# Edits to a minibinder against a guanylate cyclase domain-containing protein

The target was a guanylate cyclase domain-containing protein from a Chloroflexota bacterium.

Target sequence: MTAFETDIARLTVPEDPPPLLAEDCPTCGAGLPEGSRFCNQCGRALGTTLAGAPGDVVTILFADLEGWTSFASGVGHEEVREVILGFHALVREQVGRHGGFEVKQMGDGFMIAFANPTRAVACAADIQRSMSAQYVPPGTRLVRVCVGINSGDAIREGDDFFGHTVNVASRIAGRADGGQVLVSEVTRVLAGHVEGARFVDIGRRRLRGLSGRIRLFEVVWED

Starting binder sequence: MRHERELRRIRRRFLNGEMTPEEVKEWLKNFLKDVRDDKSITEFERGRARVFAGNVFHLVQEREQ

Folding the sequences together gives this model.
């Protein structure tokens, strides 16, 4: 759990008034007007701004390591653990910088929620950049991450999110190859322009366990 | 910085035939211990070093085939 999720009672802060001075954004350092729900410079969601009400739009990001079982079979357990810890640190750094909320860790992967879909896409791109090597021989297998993103209504219960939006995000991530970021059309539209990234329409695709097809976009994060 | 540079150097030496797979694996084990214990780097820098060490493990496994 994150501190502000376990702090529903703390979100109803004991009746002492907050300090008179505006707080700085914990992600980018920008000064924040009192009562801000989001940082107007970087888009980070601020403490009391995550909606718990039905019907609120949320953006869900899943990040998973590609081919982890194959990697683990050829490396000692201690070394495997060190690599996993590295992956976790890289993801958490970007989640913090982009104002995401770590909903839960699932095995070696993550479910992250964002109020701002532009930040979710930027976060995914920066995760991939953090994982990328500057030079590798052709055909070299890398430690790579698969990312899927979807936006829509979700039901928030405590520190978790449920419903169709979440399931679709998970299935999008399951379709992504290592190094790939896939987003739904809804996320593409809501995200708009994302600095350092561009979207490529990859057509309608069937997702495992879901009926019908949905239009997906690949986020190209390489220059 | 230093850790990522060391990894690039070891990768280069391996690709040039200067080290055996076994030598690189042993070096990587010690490298990961040094990275774990290095108090002069950020957690982000530690994370990158750890992941890139994984990439070198992959490279060695592939060339053993």
């Amino acid at each position: 759990m994150t501190a502000f999720e376990t702090d529903i009672a703390r979100l109803t802060v004991p009746e002492d008034p907050p300090p008179l001075l505006a707080e700085d954004c914990p992600t980018c350092g920008a000064g924040l007007p009192e009562g801000s729900r989001f940082c107007n410079q970087c888009g980070r969601a601020l403490g009391t701004t995550l909606a718990g009400a039905p019907g609120d739009v949320v953006t869900i990001l899943f990040a998973d390591l590609e081919g982890w079982t194959s990697f683990a079979s050829g490396v000692g357990h201690e070394e495997v653990r060190e690599v996993i810890l590295g992956f976790h640190a890289l993801v958490r750094e970007q989640v913090g910088r982009h104002g995401g909320f770590e909903v839960k860790q699932m095995g070696d992967g993550f479910m992250i929620a964002f109020a701002n879909p532009t930040r979710a896409v930027a976060c995914a791109a920066d995760i991939q950049r953090s994982m990328s090597a500057q030079y590798v021989p052709p055909g070299t297998r890398l430690v790579r991450v698969c990312v899927g993103i979807n936006s829509g209504d979700a039901i928030r219960e405590g520190d978790d999110f449920f419903g169709h939006t979440v399931n679709v995000a998970s299935r999008i991530a399951g379709r992504a190859d290592g190094g790939q970021v896939l987003v739904s059309e809804v996320t593409r539209v809501l995200a708009g322009h994302v600095e350092g990234a561009r979207f490529v329409d990859i057509g309608r695709r069937r997702l495992r366990g879901l009926s019908g097809r949905i239009r997906l976009f690949e986020v190209v994060w390489e220059d | 910085m230093r850790h990522e540079r060391e990894l690039r150097r070891i990768r280069r030496r391996f690709l040039n035939g200067e080290m055996t797979p076994e030598e690189v694996k042993e070096w990587l084990k010690n490298f990961l211990k040094d990275v774990r214990d290095d108090k002069s780097i950020t957690e982000f820098e530690r994370g990158r070093a750890r992941v890139f060490a994984g990439n070198v493990f992959h490279l060695v496994q592939e060339r053993e085939q």

All structures and binding outcomes here were predicted in silico from a model of the interface, not measured.

## Design 1: Arg36Asn and Leu59Ser

If Arg36Asn and Leu59Ser were made, binding would probably be severely compromised. Binder Arg36 in helix 2 had formed a salt bridge with target Glu78, while Leu59 in helix 3 only grazed target Thr140. The variant could not be placed reliably, perhaps because neutral asparagine cannot keep that charge pair. The starting binder remained the parent.

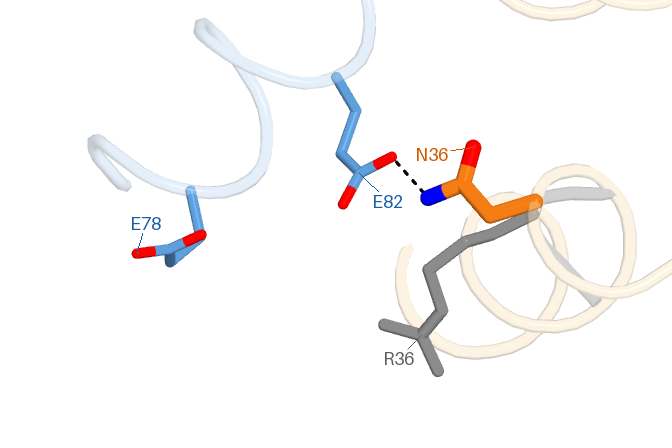
Arg36Asn, with the old side chain in gray, the new one in orange and target Glu78 and Glu82 in blue. Dashes in these pictures mark polar contacts in a single prediction; some don't hold up in repeat predictions, and the text doesn't count them.

## Design 2: Asn16Asp and Gln61Leu

In the Asn16Asp and Gln61Leu variant, predicted recognition of the target improved over the parent. Binder position 61 in helix 3 gave up a hydrogen bond to the target Gly74 backbone but extended its packing from Gly74 to Val75, a plausible partner for leucine. Position 16 made no lasting contact in either form. Both edits were carried forward.

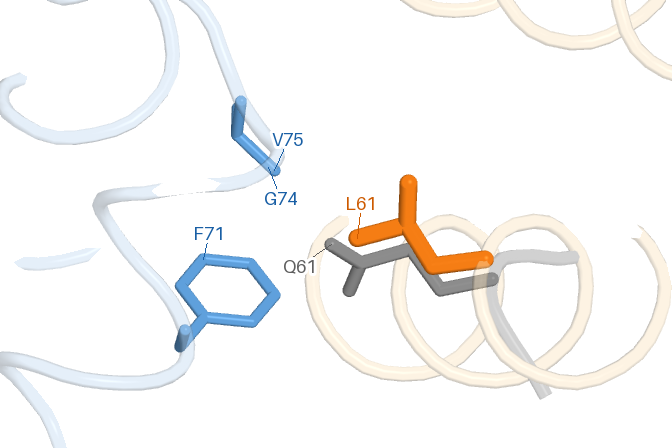
Gln61Leu beside target Phe71, Gly74 and Val75.

## Design 3: Arg36Asn and Phe44Tyr

Were the binder to take on Arg36Asn and Phe44Tyr, the expected result would be a large loss of binding. Besides removing the partner of target Glu78, this added a hydroxyl to a helix 3 ring that had rested on target Leu90, Glu93 and Ser130. No dependable pose emerged, and either edit could have been responsible.

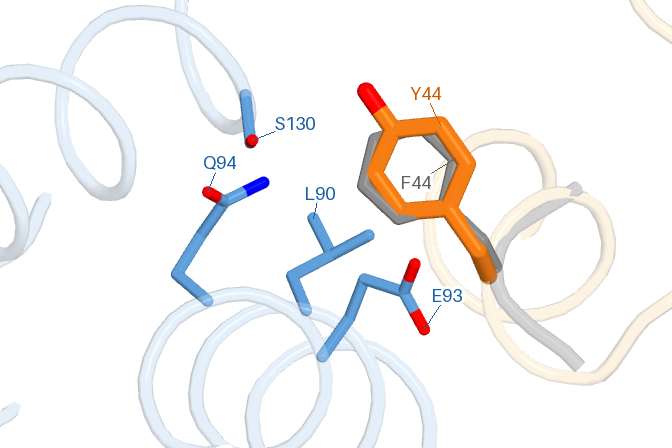
Phe44Tyr overlaid on the parent's pose, with target Leu90, Glu93, Gln94 and Ser130.

## Design 4: Glu4Arg, Arg36Glu and Glu43Gln

The modelled interaction suffered greatly with Glu4Arg, Arg36Glu and Glu43Gln. Binder Glu4 and Glu43 had only brushed target Tyr135 and Ala89, respectively. Reversing the charge at position 36 may have turned attraction to target Glu78 into repulsion, although the variant's placement was too uncertain to show this.

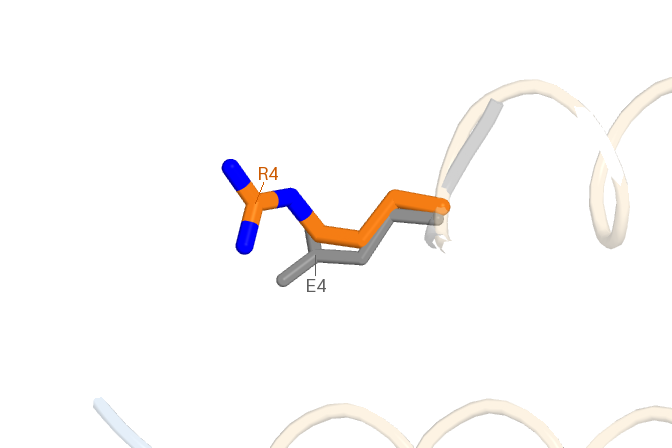
Glu4Arg overlaid on the parent's pose, with no target residue near enough to draw.

## Design 5: Arg8Ala and Glu62Gln

The Arg8Ala and Glu62Gln mutant was classified computationally as affinity-enhancing. Binder Glu62, near the end of helix 3, had skimmed target Thr140 and Arg141, whereas glutamine hydrogen-bonded to that loop's backbone at Gly139 and Arg141. Binder Leu15 and Leu59 also gained packing on target Pro137 and Thr140. These gains may have outweighed the loss of Arg8's contact with target Tyr135. Both edits entered the parent.

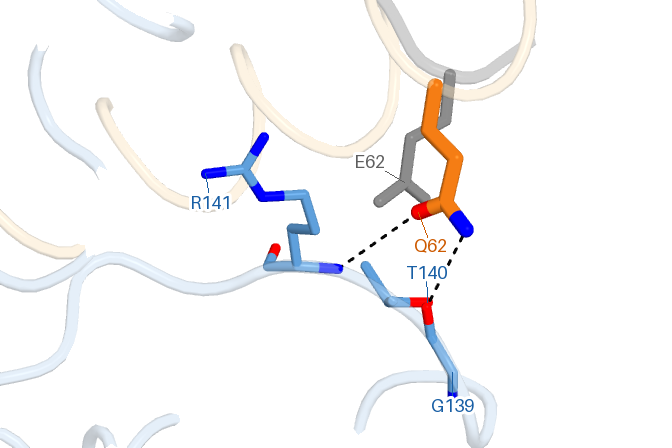
Glu62Gln beside target Gly139, Thr140 and Arg141.

## Design 6: Leu32Phe and Gln62Leu

If Leu32Phe and Gln62Leu were introduced, binding would probably weaken. The larger Phe32 in helix 2 reached target Val83 as well as Glu79 and Glu82. However, nonpolar Leu62 lost the hydrogen bonds to the target loop, and binder Leu15 and Leu59 lost their packing there, suggesting a looser hold on that loop. The parent was retained.

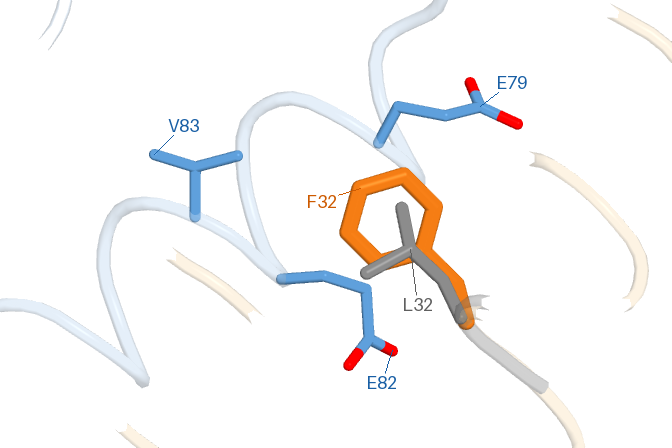
Leu32Phe beside target Glu79, Glu82 and Val83.

## Design 7: Phe44Tyr and Phe52Met

With Phe44Tyr and Phe52Met, predicted recognition was far poorer than in the parent. Binder Phe44 had covered the patch around target Leu90, and Phe52 had lain against target Ser132 and Ala133. No reliable complex was obtained. Both sites may favor a plain aromatic ring, but neither edit was tested alone.

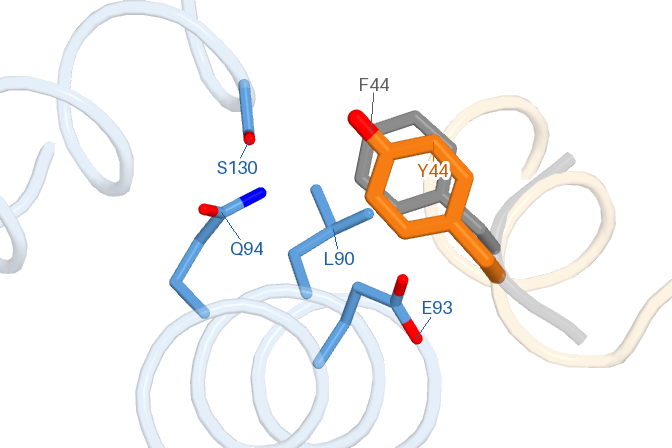
Phe44Tyr superimposed on the parent's pose, near target Leu90, Glu93, Gln94 and Ser130.

## Design 8: Leu15Met, Asn55Tyr and Phe57Ile

Were the binder to adopt Leu15Met, Asn55Tyr and Phe57Ile, predicted binding would fall sharply. Binder Leu15 had contacted target Pro137, Asn55 had hydrogen-bonded to the target Val143 backbone, and Phe57 had met target Phe71, Val75 and Glu79. The variant's position was unresolved. Bulky tyrosine probably could not reproduce asparagine's bond, and isoleucine may have lacked phenylalanine's reach.

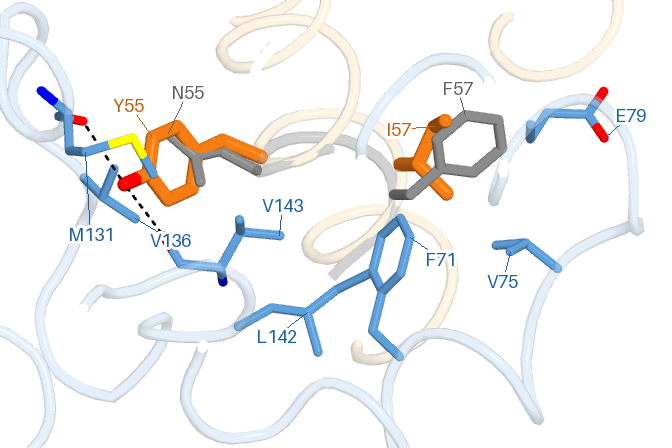
Asn55Tyr and Phe57Ile among target residues including Phe71, Val75, Leu142 and Val143.

## Design 9: Glu4Ser, Phe44Ile and Gly54Tyr

The computed interaction suffered heavily with Glu4Ser, Phe44Ile and Gly54Tyr. Binder Glu4 had lacked a stable contact, but Gly54 in helix 3 lay just within reach of target Phe71, Val83 and Val143, probably leaving little room for tyrosine. Losing the Phe44 ring may also have contributed. The model could not settle on a bound arrangement.

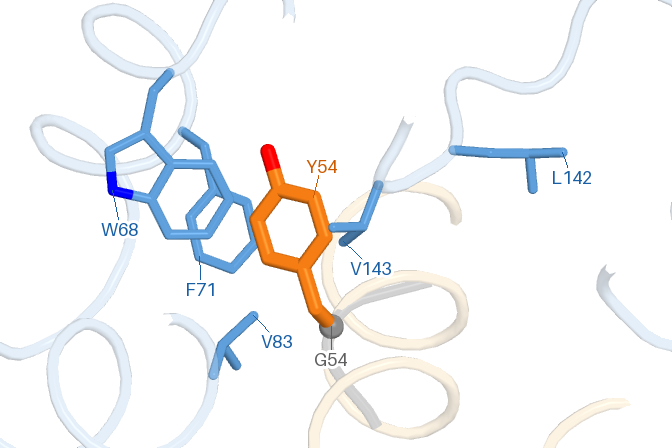
Gly54Tyr overlaid on the parent's pose, with target Trp68, Phe71, Val83, Leu142 and Val143.

## Design 10: Glu4Asp and Val51Phe

The Glu4Asp and Val51Phe mutant was predicted to be strongly affinity-reducing. Binder Val51 had occupied a hydrophobic pocket formed by target Gly86, Phe87, Leu90, Met131 and Val143. Phenylalanine kept all but the Gly86 contact, yet binder Phe44 and Arg48 lost their hold on target Ser130, as did Leu59 on target Thr140. The ring may have displaced helix 3. Position 4 stayed disengaged.

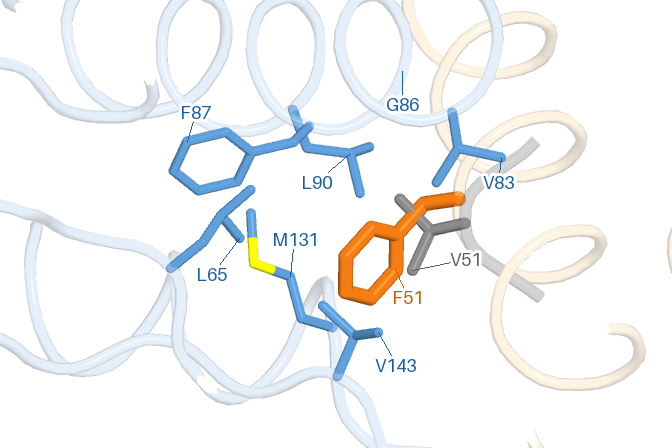
Val51Phe among target residues including Phe87, Leu90, Met131 and Val143.

## Design 11: Val51Ile, Asn55Gln and His58Ala

If Val51Ile, Asn55Gln and His58Ala were made, binding would probably be much weaker. The first two enlarged side chains that had met target Val143, while alanine removed a ring that had contacted target Phe71 and Arg141 through Val143. Without a trustworthy pose, crowding at one site and a gap at the other remained only possible explanations.

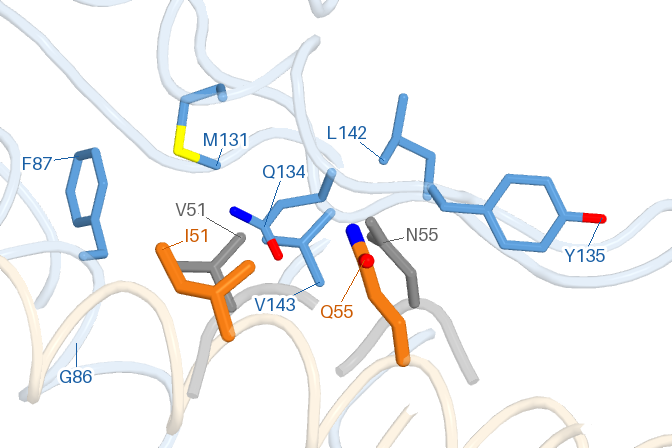
Val51Ile and Asn55Gln near target residues including Phe87, Met131, Leu142 and Val143.

## Design 12: Gly47Trp and Leu59Asp

Were the binder to carry Gly47Trp and Leu59Asp, a large loss of binding would be expected. Binder Gly47 had lightly touched the target helix at Gly86, Ala89 and Leu90, where tryptophan probably could not fit. Aspartate also put a charge where leucine had packed against target Thr140. No convincing complex was found.

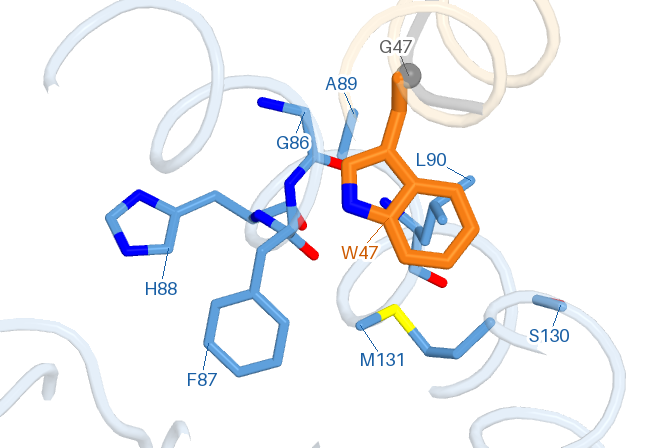
Gly47Trp overlaid on the parent's pose, near target residues including Gly86, Ala89 and Leu90.

## Design 13: Ala8Gln, Arg11Phe and Leu61Gln

With Ala8Gln, Arg11Phe and Leu61Gln, modelled recognition was far poorer than in the parent. In helix 1, Gln8 gained packing on target Tyr135, while position 11 exchanged a hydrogen bond to that residue's backbone for contact with target Pro137. Position 61 still met target Gly74. Elsewhere, binder Phe52 left target Ser132 and Ala133, and His58 left target Phe71, suggesting that the binder had shifted. Design 5 remained the parent.

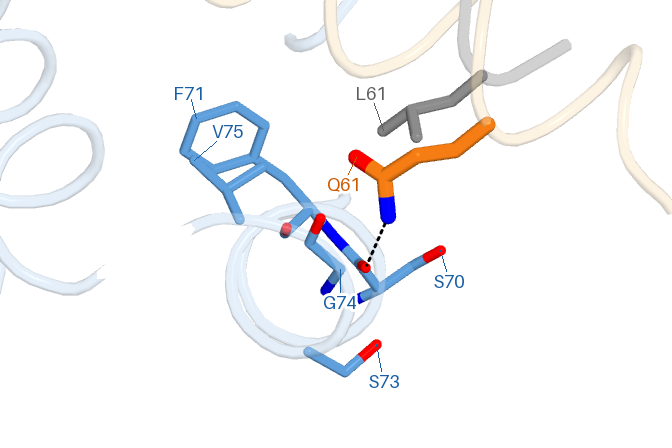
Leu61Gln near target residues including Phe71, Gly74 and Val75.

## Design 14: Glu6Ala, His58Leu and Gln62Asp

The predicted interaction benefited greatly from Glu6Ala, His58Leu and Gln62Asp. Binder Asp62 lost the bond to target Gly139 but kept the one to the Arg141 backbone, adding packing and a salt bridge with that arginine. Leu58 retained histidine's target partners, Phe71, Arg141, Leu142 and Val143, and may have better suited this largely nonpolar patch. Position 6 had no persistent contact. All three edits were carried forward, their separate contributions unknown.

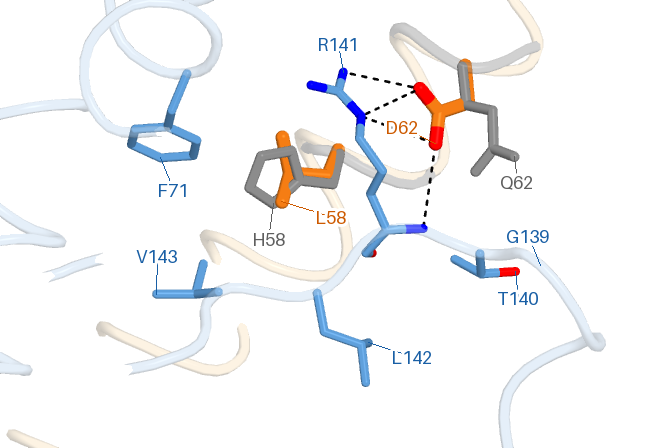
His58Leu and Gln62Asp beside target Phe71 and Gly139 through Val143.

## Design 15: Phe52Ser and Leu58Ile

The Phe52Ser and Leu58Ile mutant was computed to be affinity-reducing. The small Ser52 no longer reached target Ser132 and Ala133, a plausible cause. Ile58 kept leucine's partners, but binder Asp62 lost its packing on target Arg141, so isoleucine's different branching may also have mattered. Neither edit was kept.

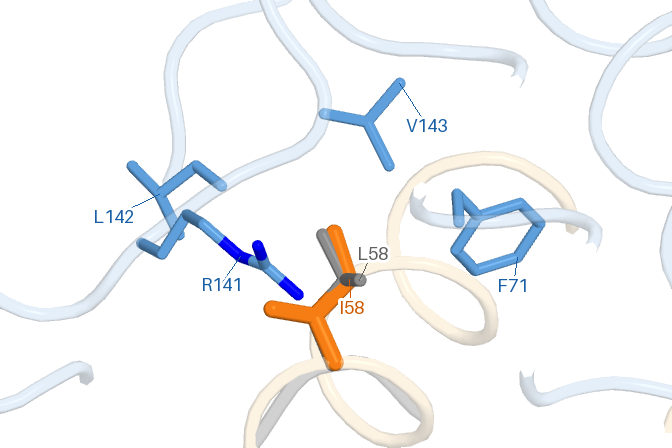
Leu58Ile beside target Phe71, Arg141, Leu142 and Val143.

## The resulting binder

Design 14 was the best overall, with a confidently modelled interface and far better predicted binding than the start. It carried Glu6Ala, Arg8Ala, Asn16Asp, His58Leu, Gln61Leu and Glu62Asp.

Final binder sequence: MRHERALARIRRRFLDGEMTPEEVKEWLKNFLKDVRDDKSITEFERGRARVFAGNVFLLVLDREQ

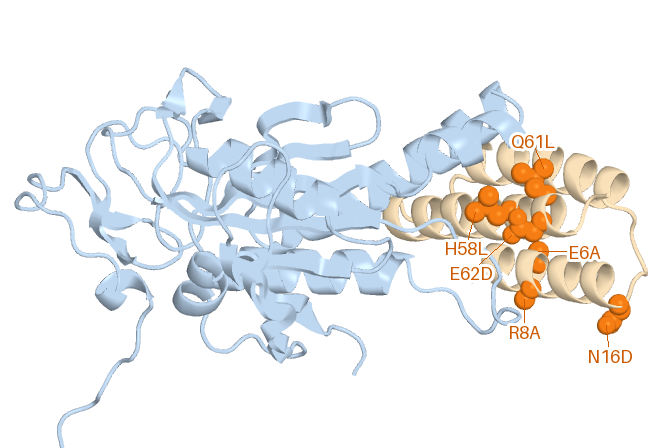
The final complex, with the target in pale blue, the binder in pale orange and side chains differing from the start as orange spheres.

## What the predictions favored

Binder helix 3 carried most of the interface. The predictions favored compact Val51 in the hydrophobic pocket, phenylalanines at 44, 52 and 57, and leucines at 58, 59 and 61. Around these, Arg48 and Asn55 hydrogen-bonded to the target backbone, while Arg50 and Asp62 paired with target Glu82 and Arg141. Binder Leu15, Lys29 and Leu32 added packing from the other helices.

Designs fared poorly when they added bulk at binder positions 47, 51, 54 or 55, or made position 62 nonpolar. Those replacing Arg11 or Arg36 also fared poorly, although neither arginine was among the final contacts. Because every design combined edits, these preferences were inferred rather than isolated. Overall, the predictions favored a closely fitting hydrophobic helix, with glycines where space was tight and an acidic side chain beside target Arg141.